The target is an RNA polymerase sigma factor from Bacteria candidate phyla, possibly a single domain of it.

Target sequence: MEAISDDFENLIQWAKNGDERAMTRLITIHKGLVFTIILRMTNDYDASQDLTQETFIKVFMNIKKVKNTDHLKPWICTIARNVVRDYFRKAKRNQTISFEDVKDLHGHSEIEITRKRIIIQDALAKLAERDRMLLTLAYYQGLSLKEVAEVMKMNEANVKVCIHRARKRLRKHLEGYEHELLSAS

Starting minibinder sequence: MRRRRRLSRRIRRAFSRIYREGFDADEPSWTVIVRMLREALRLSGGDRELAEEVLREFLRRNPELMRPD

Structure prediction before any mutation:
């Protein structure tokens, strides 16, 4: 096989051409990113598994639209964002969403779970969807401002301002916990 | 509509075969799912909406395919 089969450019081209192993690798590389975005947005482990699957079915169906390597990650995140937005639209017409159940899903790693994580996660859930997505992309997933701008369909200067405002709003929902949280940054 | 239902049934039969073969060969779940997607597109003549529809329903009925490998 090619000596550079793990090279991202080659991997994307093979996936576009229908190579099953290349597509599976692309999914494997990005599934953690997608799942975490969706979980931070929905606070619902079971829904997050389903929505991650939906995201990658759409990735498979549309992979030929990806222009280059630098575009792939924000492009996948855009699909995930759209899947989350559709989920919330349907959920408003349904009474099946529960945001409180996510905390119990940390059972297998609960030794490492801190009160800080629970406090921050609950505060995130109180934010408007847009602010929550901005902070999830920039703060938890470490996307560059340019990448966040691409996902959110905003100019980069606007992204900085909106993230700053979102952080302020998050901070308001963390009032009373400042001393517990400030040392961990 | 009768043609669409016949095609859906044909695709579902292919999915069942691919799923069983992947299970017997201990294939990773996403490899099996990708194979299903390719076969659905082949059988449907490139009908992406039908391929997505039938696959989404199959995975809903077979949630173990969604587990991390």
């Amino acid at each position: 096989m090619e000596a550079i089969s793990d090279d991202f450019e080659n991997l994307i081209q093979w996936a576009k051409n229908g190579d099953e192993r290349a597509m599976t690798r692309l999914i494997t590389i990005h599934k953690g990113l997608v799942f975490t975005i969706i979980l931070r947005m929905t606070n619902d482990y079971d829904a997050s598994q389903d929505l991650t699957q939906e995201t990658f079915i759409k990735v498979f169906m549309n992979i030929k639209k990806v222009k280059n390597t630098d575009h792939l990650k924000p492009w996948i995140c855009t699909i995930a964002r759209n899947v989350v937005r559709d989920y919330f639209r349907k959920a408003k017409r349904n009474q099946t969403i529960s945001f409180e159940d996510v905390k119990d899903l940390h059972g297998h790693s609960e030794i490492e779970i801190t009160r800080k994580r629970i406090i921050i996660q609950d505060a995130l859930a109180k934010l408007a969807e847009r602010d929550r997505m901005l902070l999830t992309l920039a703060y938890y997933q470490g996307l560059s401002l340019k990448e966040v701008a691409e996902v959110m369909k905003m100019n980069e200067a606007n992204v900085k301002v909106c993230i700053h405002r979102a952080r302020k709003r998050l901070r308001k929902h963390l009032e009373g916990y400042e001393h517990e949280l400030l040392s961990a940054s | 509509m009768r043609r669409r239902r016949r095609l859906s049934r044909r695709i579902r039969r292919a999915f069942s075969r691919i799923y069983r073969e992947g299970f017997d060969a201990d294939e990773p779940s996403w490899t099996v799912i990708v194979r299903m997607l390719r076969e659905a597109l082949r059988l449907s003549g490139g009908d992406r909406e039908l391929a997505e529809e039938v696959l989404r329903e199959f995975l809903r009925r077979n949630p173990e395919l969604m587990r991390p490998d």

All structures and binding effects described here are computed, and none has been measured.

The first variant applies Arg35Glu+Glu52Ile to the starting binder, which is the initial parent sequence. Arg35, on the binder's second helix, forms a salt bridge with target Glu20, and Glu52, on its third helix, rests against target Ile57 and Met61. Under this variant, interaction with the target is predicted to be disfavoured, and the parent sequence is kept. No reliable binding pose emerges. A glutamate facing Glu20 would turn attraction into repulsion, though that effect cannot be separated from the change at position 52.

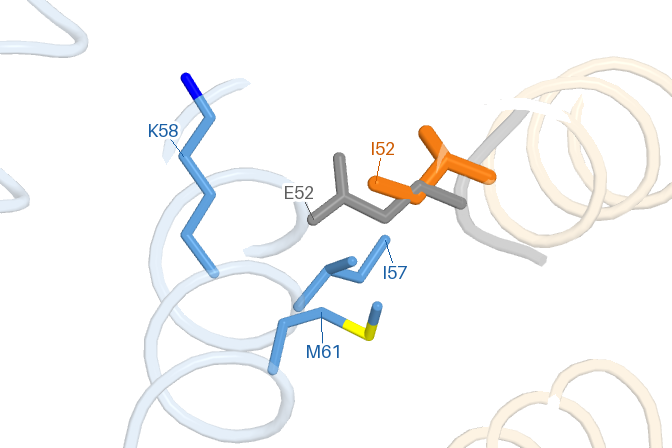
Glu52Ile beside target Ile57, Lys58 and Met61, with the old side chain in gray, the new one in orange and target residues in blue. Only one of the repeated predictions is pictured each time, with dashes for its possible hydrogen bonds; a bond that most other predictions lack is treated as absent in the text.

In Arg56Lys+Met66Leu, the binder's original arginine pairs with target Glu54, and its loop methionine lies against target Gln53. If these mutations are applied, binding is expected to stay roughly flat, so neither is retained. Lys56 keeps the salt bridge, Leu66 still meets Gln53, and binder Thr31 gains a hydrogen bond to target Thr24. Both replacements seem to do much the same job as the originals.

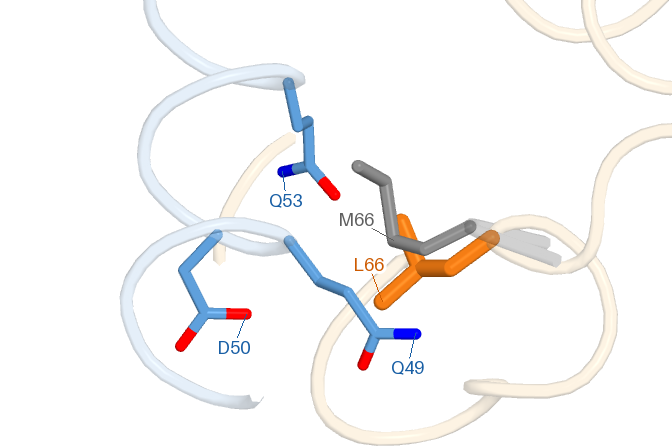
Met66Leu with target Gln49, Asp50 and Gln53.

Glu52Arg reverses the charge of the binder side chain lying across target Ile57 and Met61. In the predictions, this variant performs on par with the parent sequence and is set aside. Arg52 loses both contacts and sits near the positive charge of target Lys58. These changes look unfavourable, so the contacts do not explain the even result.

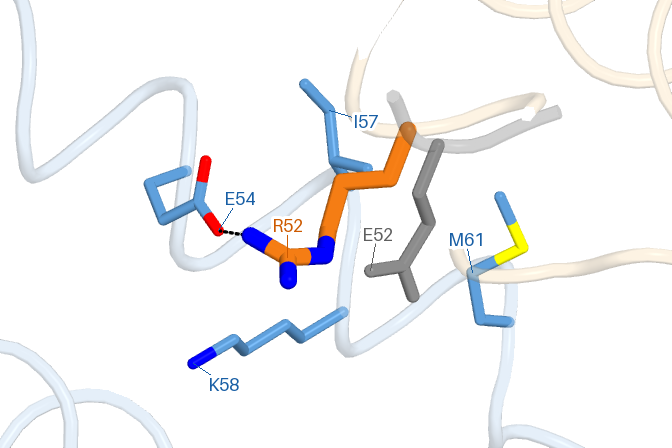
Glu52Arg among target Glu54, Ile57, Lys58 and Met61.

Leu37Lys+Arg38Ile alters neighbours on the binder's second helix. Leu37 touches target Ile57 and Phe60, while Arg38 leans on Phe60, pairs with target Glu20 and hydrogen-bonds to the backbone of target Gly18. The modelled interaction is essentially unaffected, and the parent sequence stands. The binder adopts a different pose, however, with Lys37 hydrogen-bonding to target Gln53 and touching Ile57, and Ile38 meeting target Met23, Ile57 and Phe60. The new contacts may offset the lost ones.

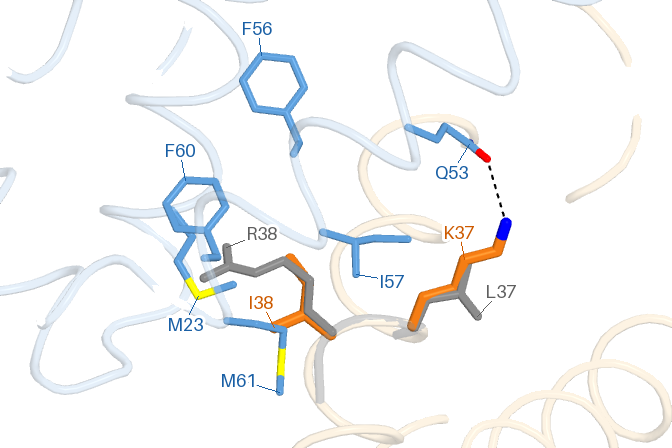
Leu37Lys+Arg38Ile near target Met23, Gln53, Ile57 and Phe60, with the old binder laid onto the new pose.

Arg38Lys changes only the binder arginine that reaches target Gly18, Glu20 and Phe60. With this mutation, predicted binding goes up, and the variant becomes the parent sequence. Lys38 preserves the salt bridge, the backbone hydrogen bond and the Phe60 contact, and also nestles against Gly18. Elsewhere, binder Thr31 hydrogen-bonds to target Thr24, and the backbone of binder Asp69 to target Lys31. The slimmer lysine probably delivers the same charge while letting the helix settle more snugly.

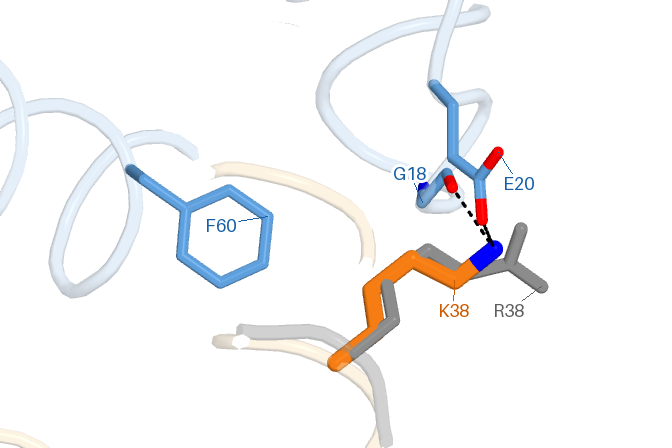
Arg38Lys with target Gly18, Glu20 and Phe60.

Arg48Lys+Ala51Val centres on target Met61. Binder Arg48 lies against it and hydrogen-bonds to its backbone, whereas binder Ala51 only grazes it. The variant is computed to perform about as well as the parent sequence and is not adopted. Lys48 keeps the arginine's contacts but is close to the like charge of target Lys65, and Val51 makes fuller contact with Met61. Losses elsewhere, including the salt bridge from binder Arg56 to target Glu54, may cancel that added packing.

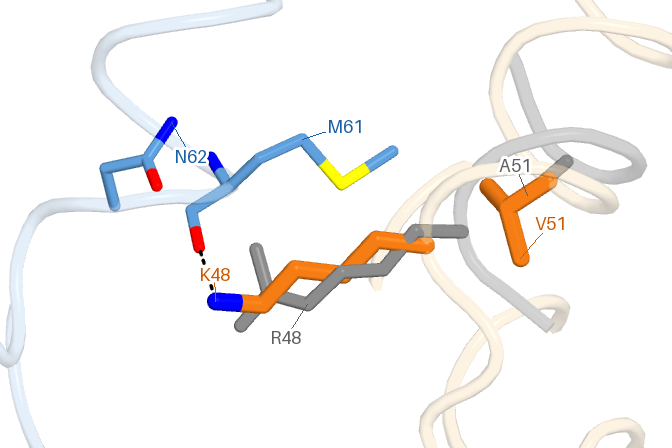
Arg48Lys+Ala51Val beside target Met61 and Asn62.

Trp30Ser+Ala51Tyr+Arg56Asn replaces a binder tryptophan seated against target Ile27, Gln53 and Phe56, the alanine near target Met61, and the arginine paired with target Glu54. Under this variant, interaction is predicted to be strongly disfavoured, and the mutations are dropped. The binder cannot be placed with confidence. Losing the broad indole surface is a plausible cause, but so are crowding by the tyrosine and removal of the salt bridge.

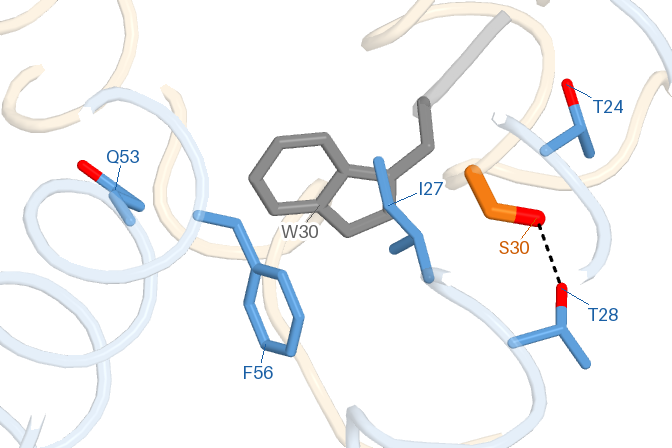
Trp30Ser among target Thr24, Ile27, Thr28, Gln53 and Phe56.

Ile33Val+Leu37Phe shortens a binder residue that just brushes target Gln53 and enlarges the one touching target Ile57 and Phe60. If both are applied, modelled binding falls sharply, so the parent sequence is unchanged. There is no dependable pose to inspect. A rigid aromatic ring may be too bulky at position 37, although a contribution from Val33 cannot be excluded.

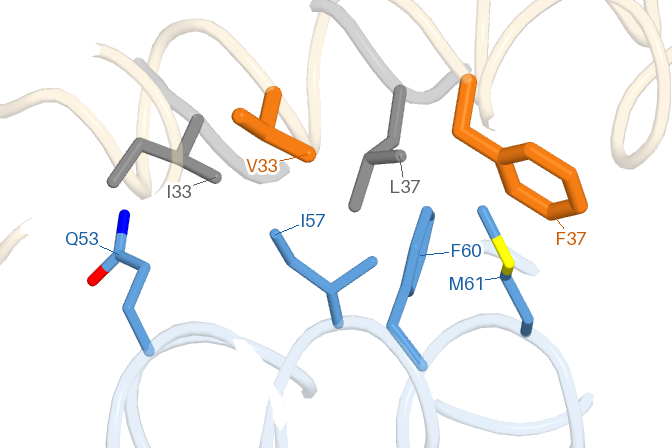
Ile33Val+Leu37Phe with target Gln53, Ile57, Phe60 and Met61.

Leu37Ala+Arg48Lys trims the same binder leucine, beside target Ile57 and Phe60, and exchanges the arginine that holds the backbone of target Met61. This variant is predicted to perform better than the parent sequence, and both mutations are carried forward with Lys38. Ala37 touches only Phe60, and Lys48 maintains the Met61 contacts despite nearby target Lys65. Binder Ala51, Glu52 and Arg56 now press against target Met61, Lys58 and Glu54 respectively, while the backbone hydrogen bonds involving binder Thr31 and Asp69 disappear. A smaller residue at 37 may let the third helix move closer, but neither mutation is tested alone.

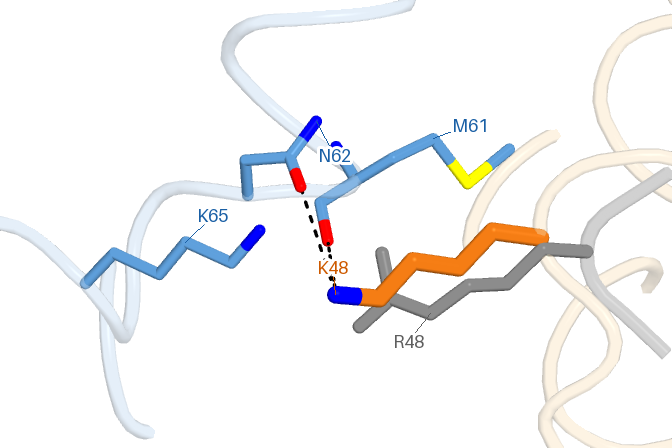
Arg48Lys near target Met61, Asn62 and Lys65.

In Arg35Tyr+Ala37Met+Lys48Ala, the outgoing binder residues supply a salt bridge to target Glu20, a contact with target Phe60 and a hydrogen bond to the backbone of target Met61. The computed interaction is heavily disfavoured, and the variant is discarded. Tyr35 and Ala48 still touch their partners, but without the salt bridge or hydrogen bond. Met37 spreads across target Ile57, Phe60 and Met61, while binder Val34 and Lys38 lose touch with Phe60. The methionine may prop its neighbours away from the surface, compounding the polar losses.

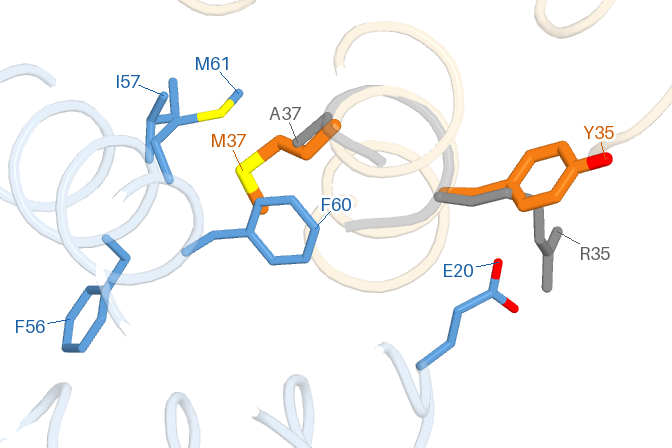
Arg35Tyr+Ala37Met with target Glu20, Ile57, Phe60 and Met61.

Ala37Arg+Leu65Ile+Met66Ile changes the binder alanine facing target Phe60 along with two loop residues. Leu65 makes only glancing contact with target Gln53, and Met66 lies against target Asp50 and Gln53. With these mutations, binding is expected to drop steeply, and none is kept. No trustworthy pose is found. A long, charged arginine is probably hard to accommodate against the hydrophobic surface around Phe60, and the β-branched isoleucines could also reshape the loop.

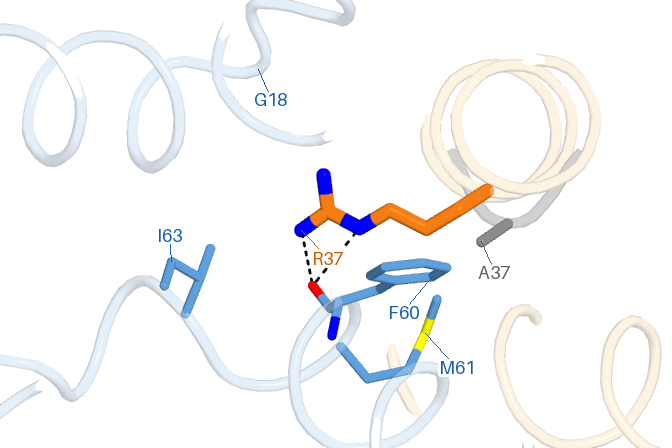
Ala37Arg near target Gly18, Phe60, Met61 and Ile63.

Arg35Gly+Glu52Asp+Arg56His replaces binder residues that form salt bridges with target Glu20, Lys58 and Glu54 respectively, with Glu52 also touching target Ile57. In the predictions, the variant performs far worse than the parent sequence, which stays in place. Its position on the target is uncertain. Glycine removes a charge and tends to destabilise helices, aspartate has less reach than glutamate, and histidine is mostly neutral, so each pairing could suffer.

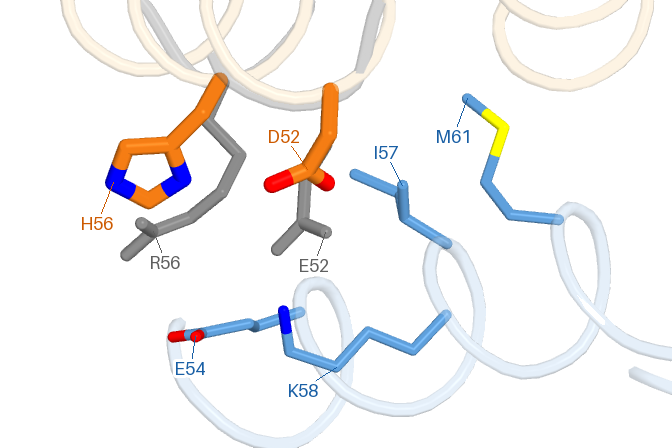
Glu52Asp+Arg56His beside target Glu54, Ile57, Lys58 and Met61.

Trp30Tyr+Glu52Asp+Arg56Lys keeps each side chain in its chemical class. Binder Trp30 covers target Ile27, Gln53 and Phe56, while binder Glu52 and Arg56 pair with target Lys58 and Glu54. Under this variant, the modelled interaction is greatly disfavoured, and the parent sequence is retained. No convincing complex forms. Since Lys56 and a charge reversal at 52 are tolerated in earlier variants, suspicion falls on the smaller ring at 30, though those variants have a different parent sequence and Trp30Tyr is not isolated.

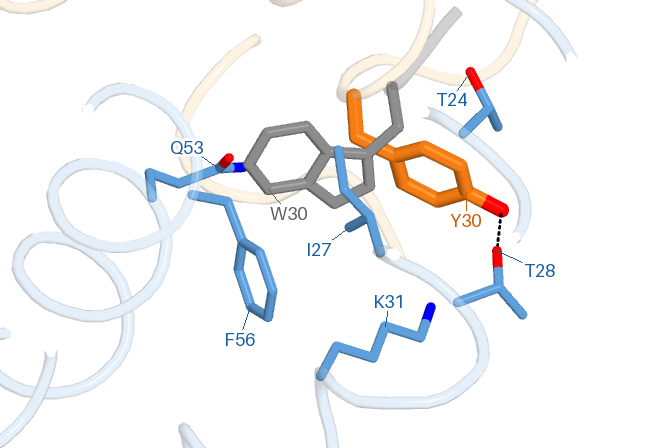
Trp30Tyr among target Thr24, Ile27, Lys31, Gln53 and Phe56.

Arg35Asn puts a short, neutral amide in place of the binder arginine that lies along target Glu20 and pairs with its charge. If it is applied, predicted binding goes down sharply, and Arg35 stays. The pose is too uncertain to give contacts. This single mutation suggests that a long, positive side chain matters here, consistent with the setbacks in variants carrying glutamate, tyrosine or glycine at 35.

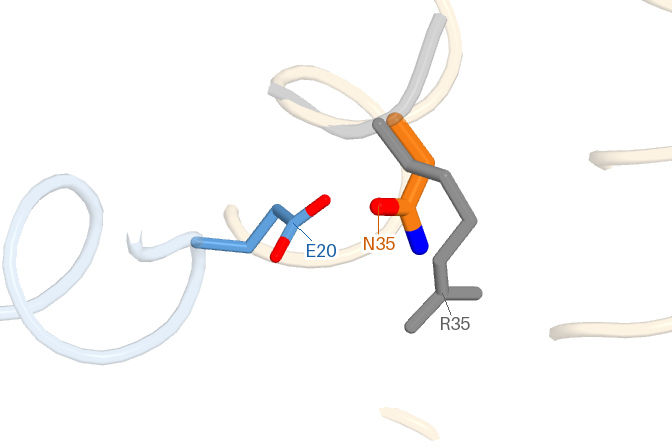
Arg35Asn facing target Glu20.

Leu55Val+Met66Arg+Arg67Asp spans the binder's third helix and the loop after it. Leu55 touches target Ile57, Met66 rests on target Asp50 and Gln53, and Arg67 has no consistent partner on the target. The variant is computed to perform better than the parent sequence and takes its place. Val55 still meets Ile57, Arg66 forms a salt bridge with Asp50, Asp67 hydrogen-bonds to target Gln49, and the backbone of binder Leu65 gains a hydrogen bond to Gln53. These polar links plausibly secure the loop, although each mutation's share is unknown.

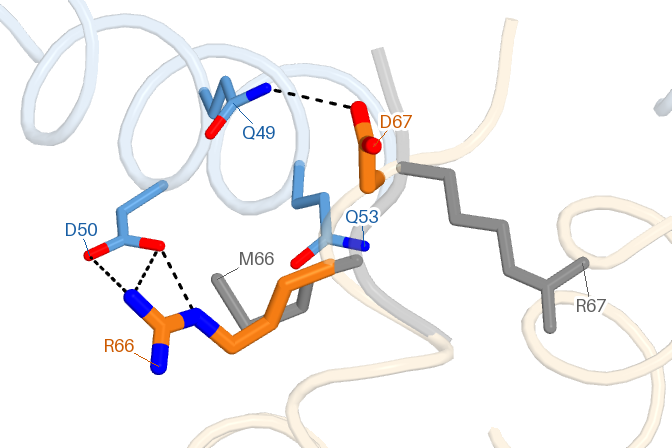
Met66Arg+Arg67Asp with target Gln49, Asp50 and Gln53.

Ala37Lys lengthens and charges the small binder side chain that touches target Phe60. Interaction is predicted to be strongly disfavoured, so Ala37 remains. The binder has no well-defined pose, perhaps because lysine crowds the hydrophobic patch and buries a charge there. The earlier variant that tolerates Lys37 also carries Ile38 and docks differently, suggesting that the cost depends on the surrounding residues and pose.

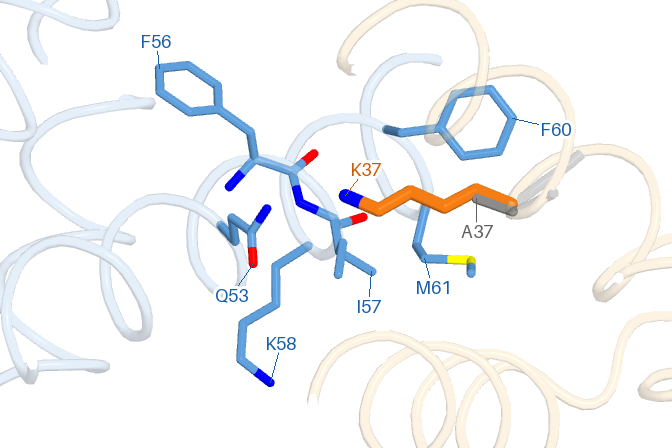
Ala37Lys near target Gln53, Phe56, Ile57, Phe60 and Met61, with the variant laid onto the earlier design's pose.

The best design overall carries Leu37Ala+Arg38Lys+Arg48Lys+Leu55Val+Met66Arg+Arg67Asp. It is predicted to bind far better than the starting binder, and its interface is modelled with confidence.

Final sequence: MRRRRRLSRRIRRAFSRIYREGFDADEPSWTVIVRMAKEALRLSGGDKELAEEVVREFLRRNPELRDPD

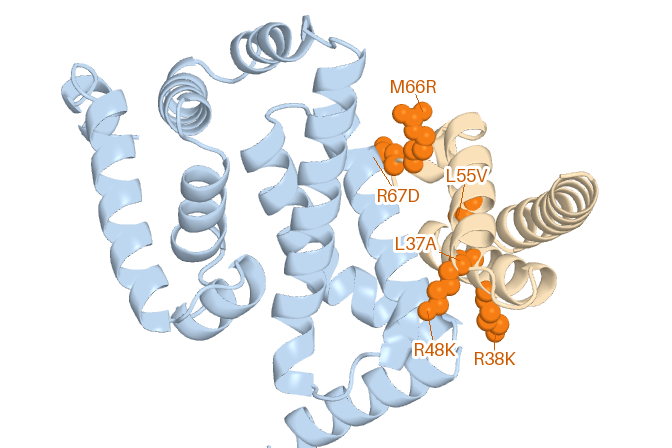
The whole final complex, with the target in pale blue, the binder in pale orange and side chains that differ from the start as orange spheres.

For this target, the predictions favour a hydrophobic centre edged with complementary charges. At the centre, binder Trp30 lays a large aromatic ring on target Ile27, Gln53 and Phe56, and binder Val34, Ala37, Leu41, Ala51 and Val55 present aliphatic groups to target Met23, Ile57, Phe60 and Met61. At one edge, target Glu20 is best served by arginine at binder position 35 and lysine at 38, both supported by single mutations. Along the third helix, binder Lys48 hydrogen-bonds to the target's Met61 backbone and Asn62, while binder Glu52 and Arg56 pair with target Lys58 and Glu54. The favoured loop is polar, with binder Arg66 and Asp67 meeting target Asp50 and Gln49.

In this pose, the predictions argue against losing the positive side chain at binder position 35 or placing lysine at 37. On the less direct evidence of combined mutations, they also discourage phenylalanine, methionine or arginine at 37, a smaller residue at 30, and removal of the positive side chains at 48 and 56.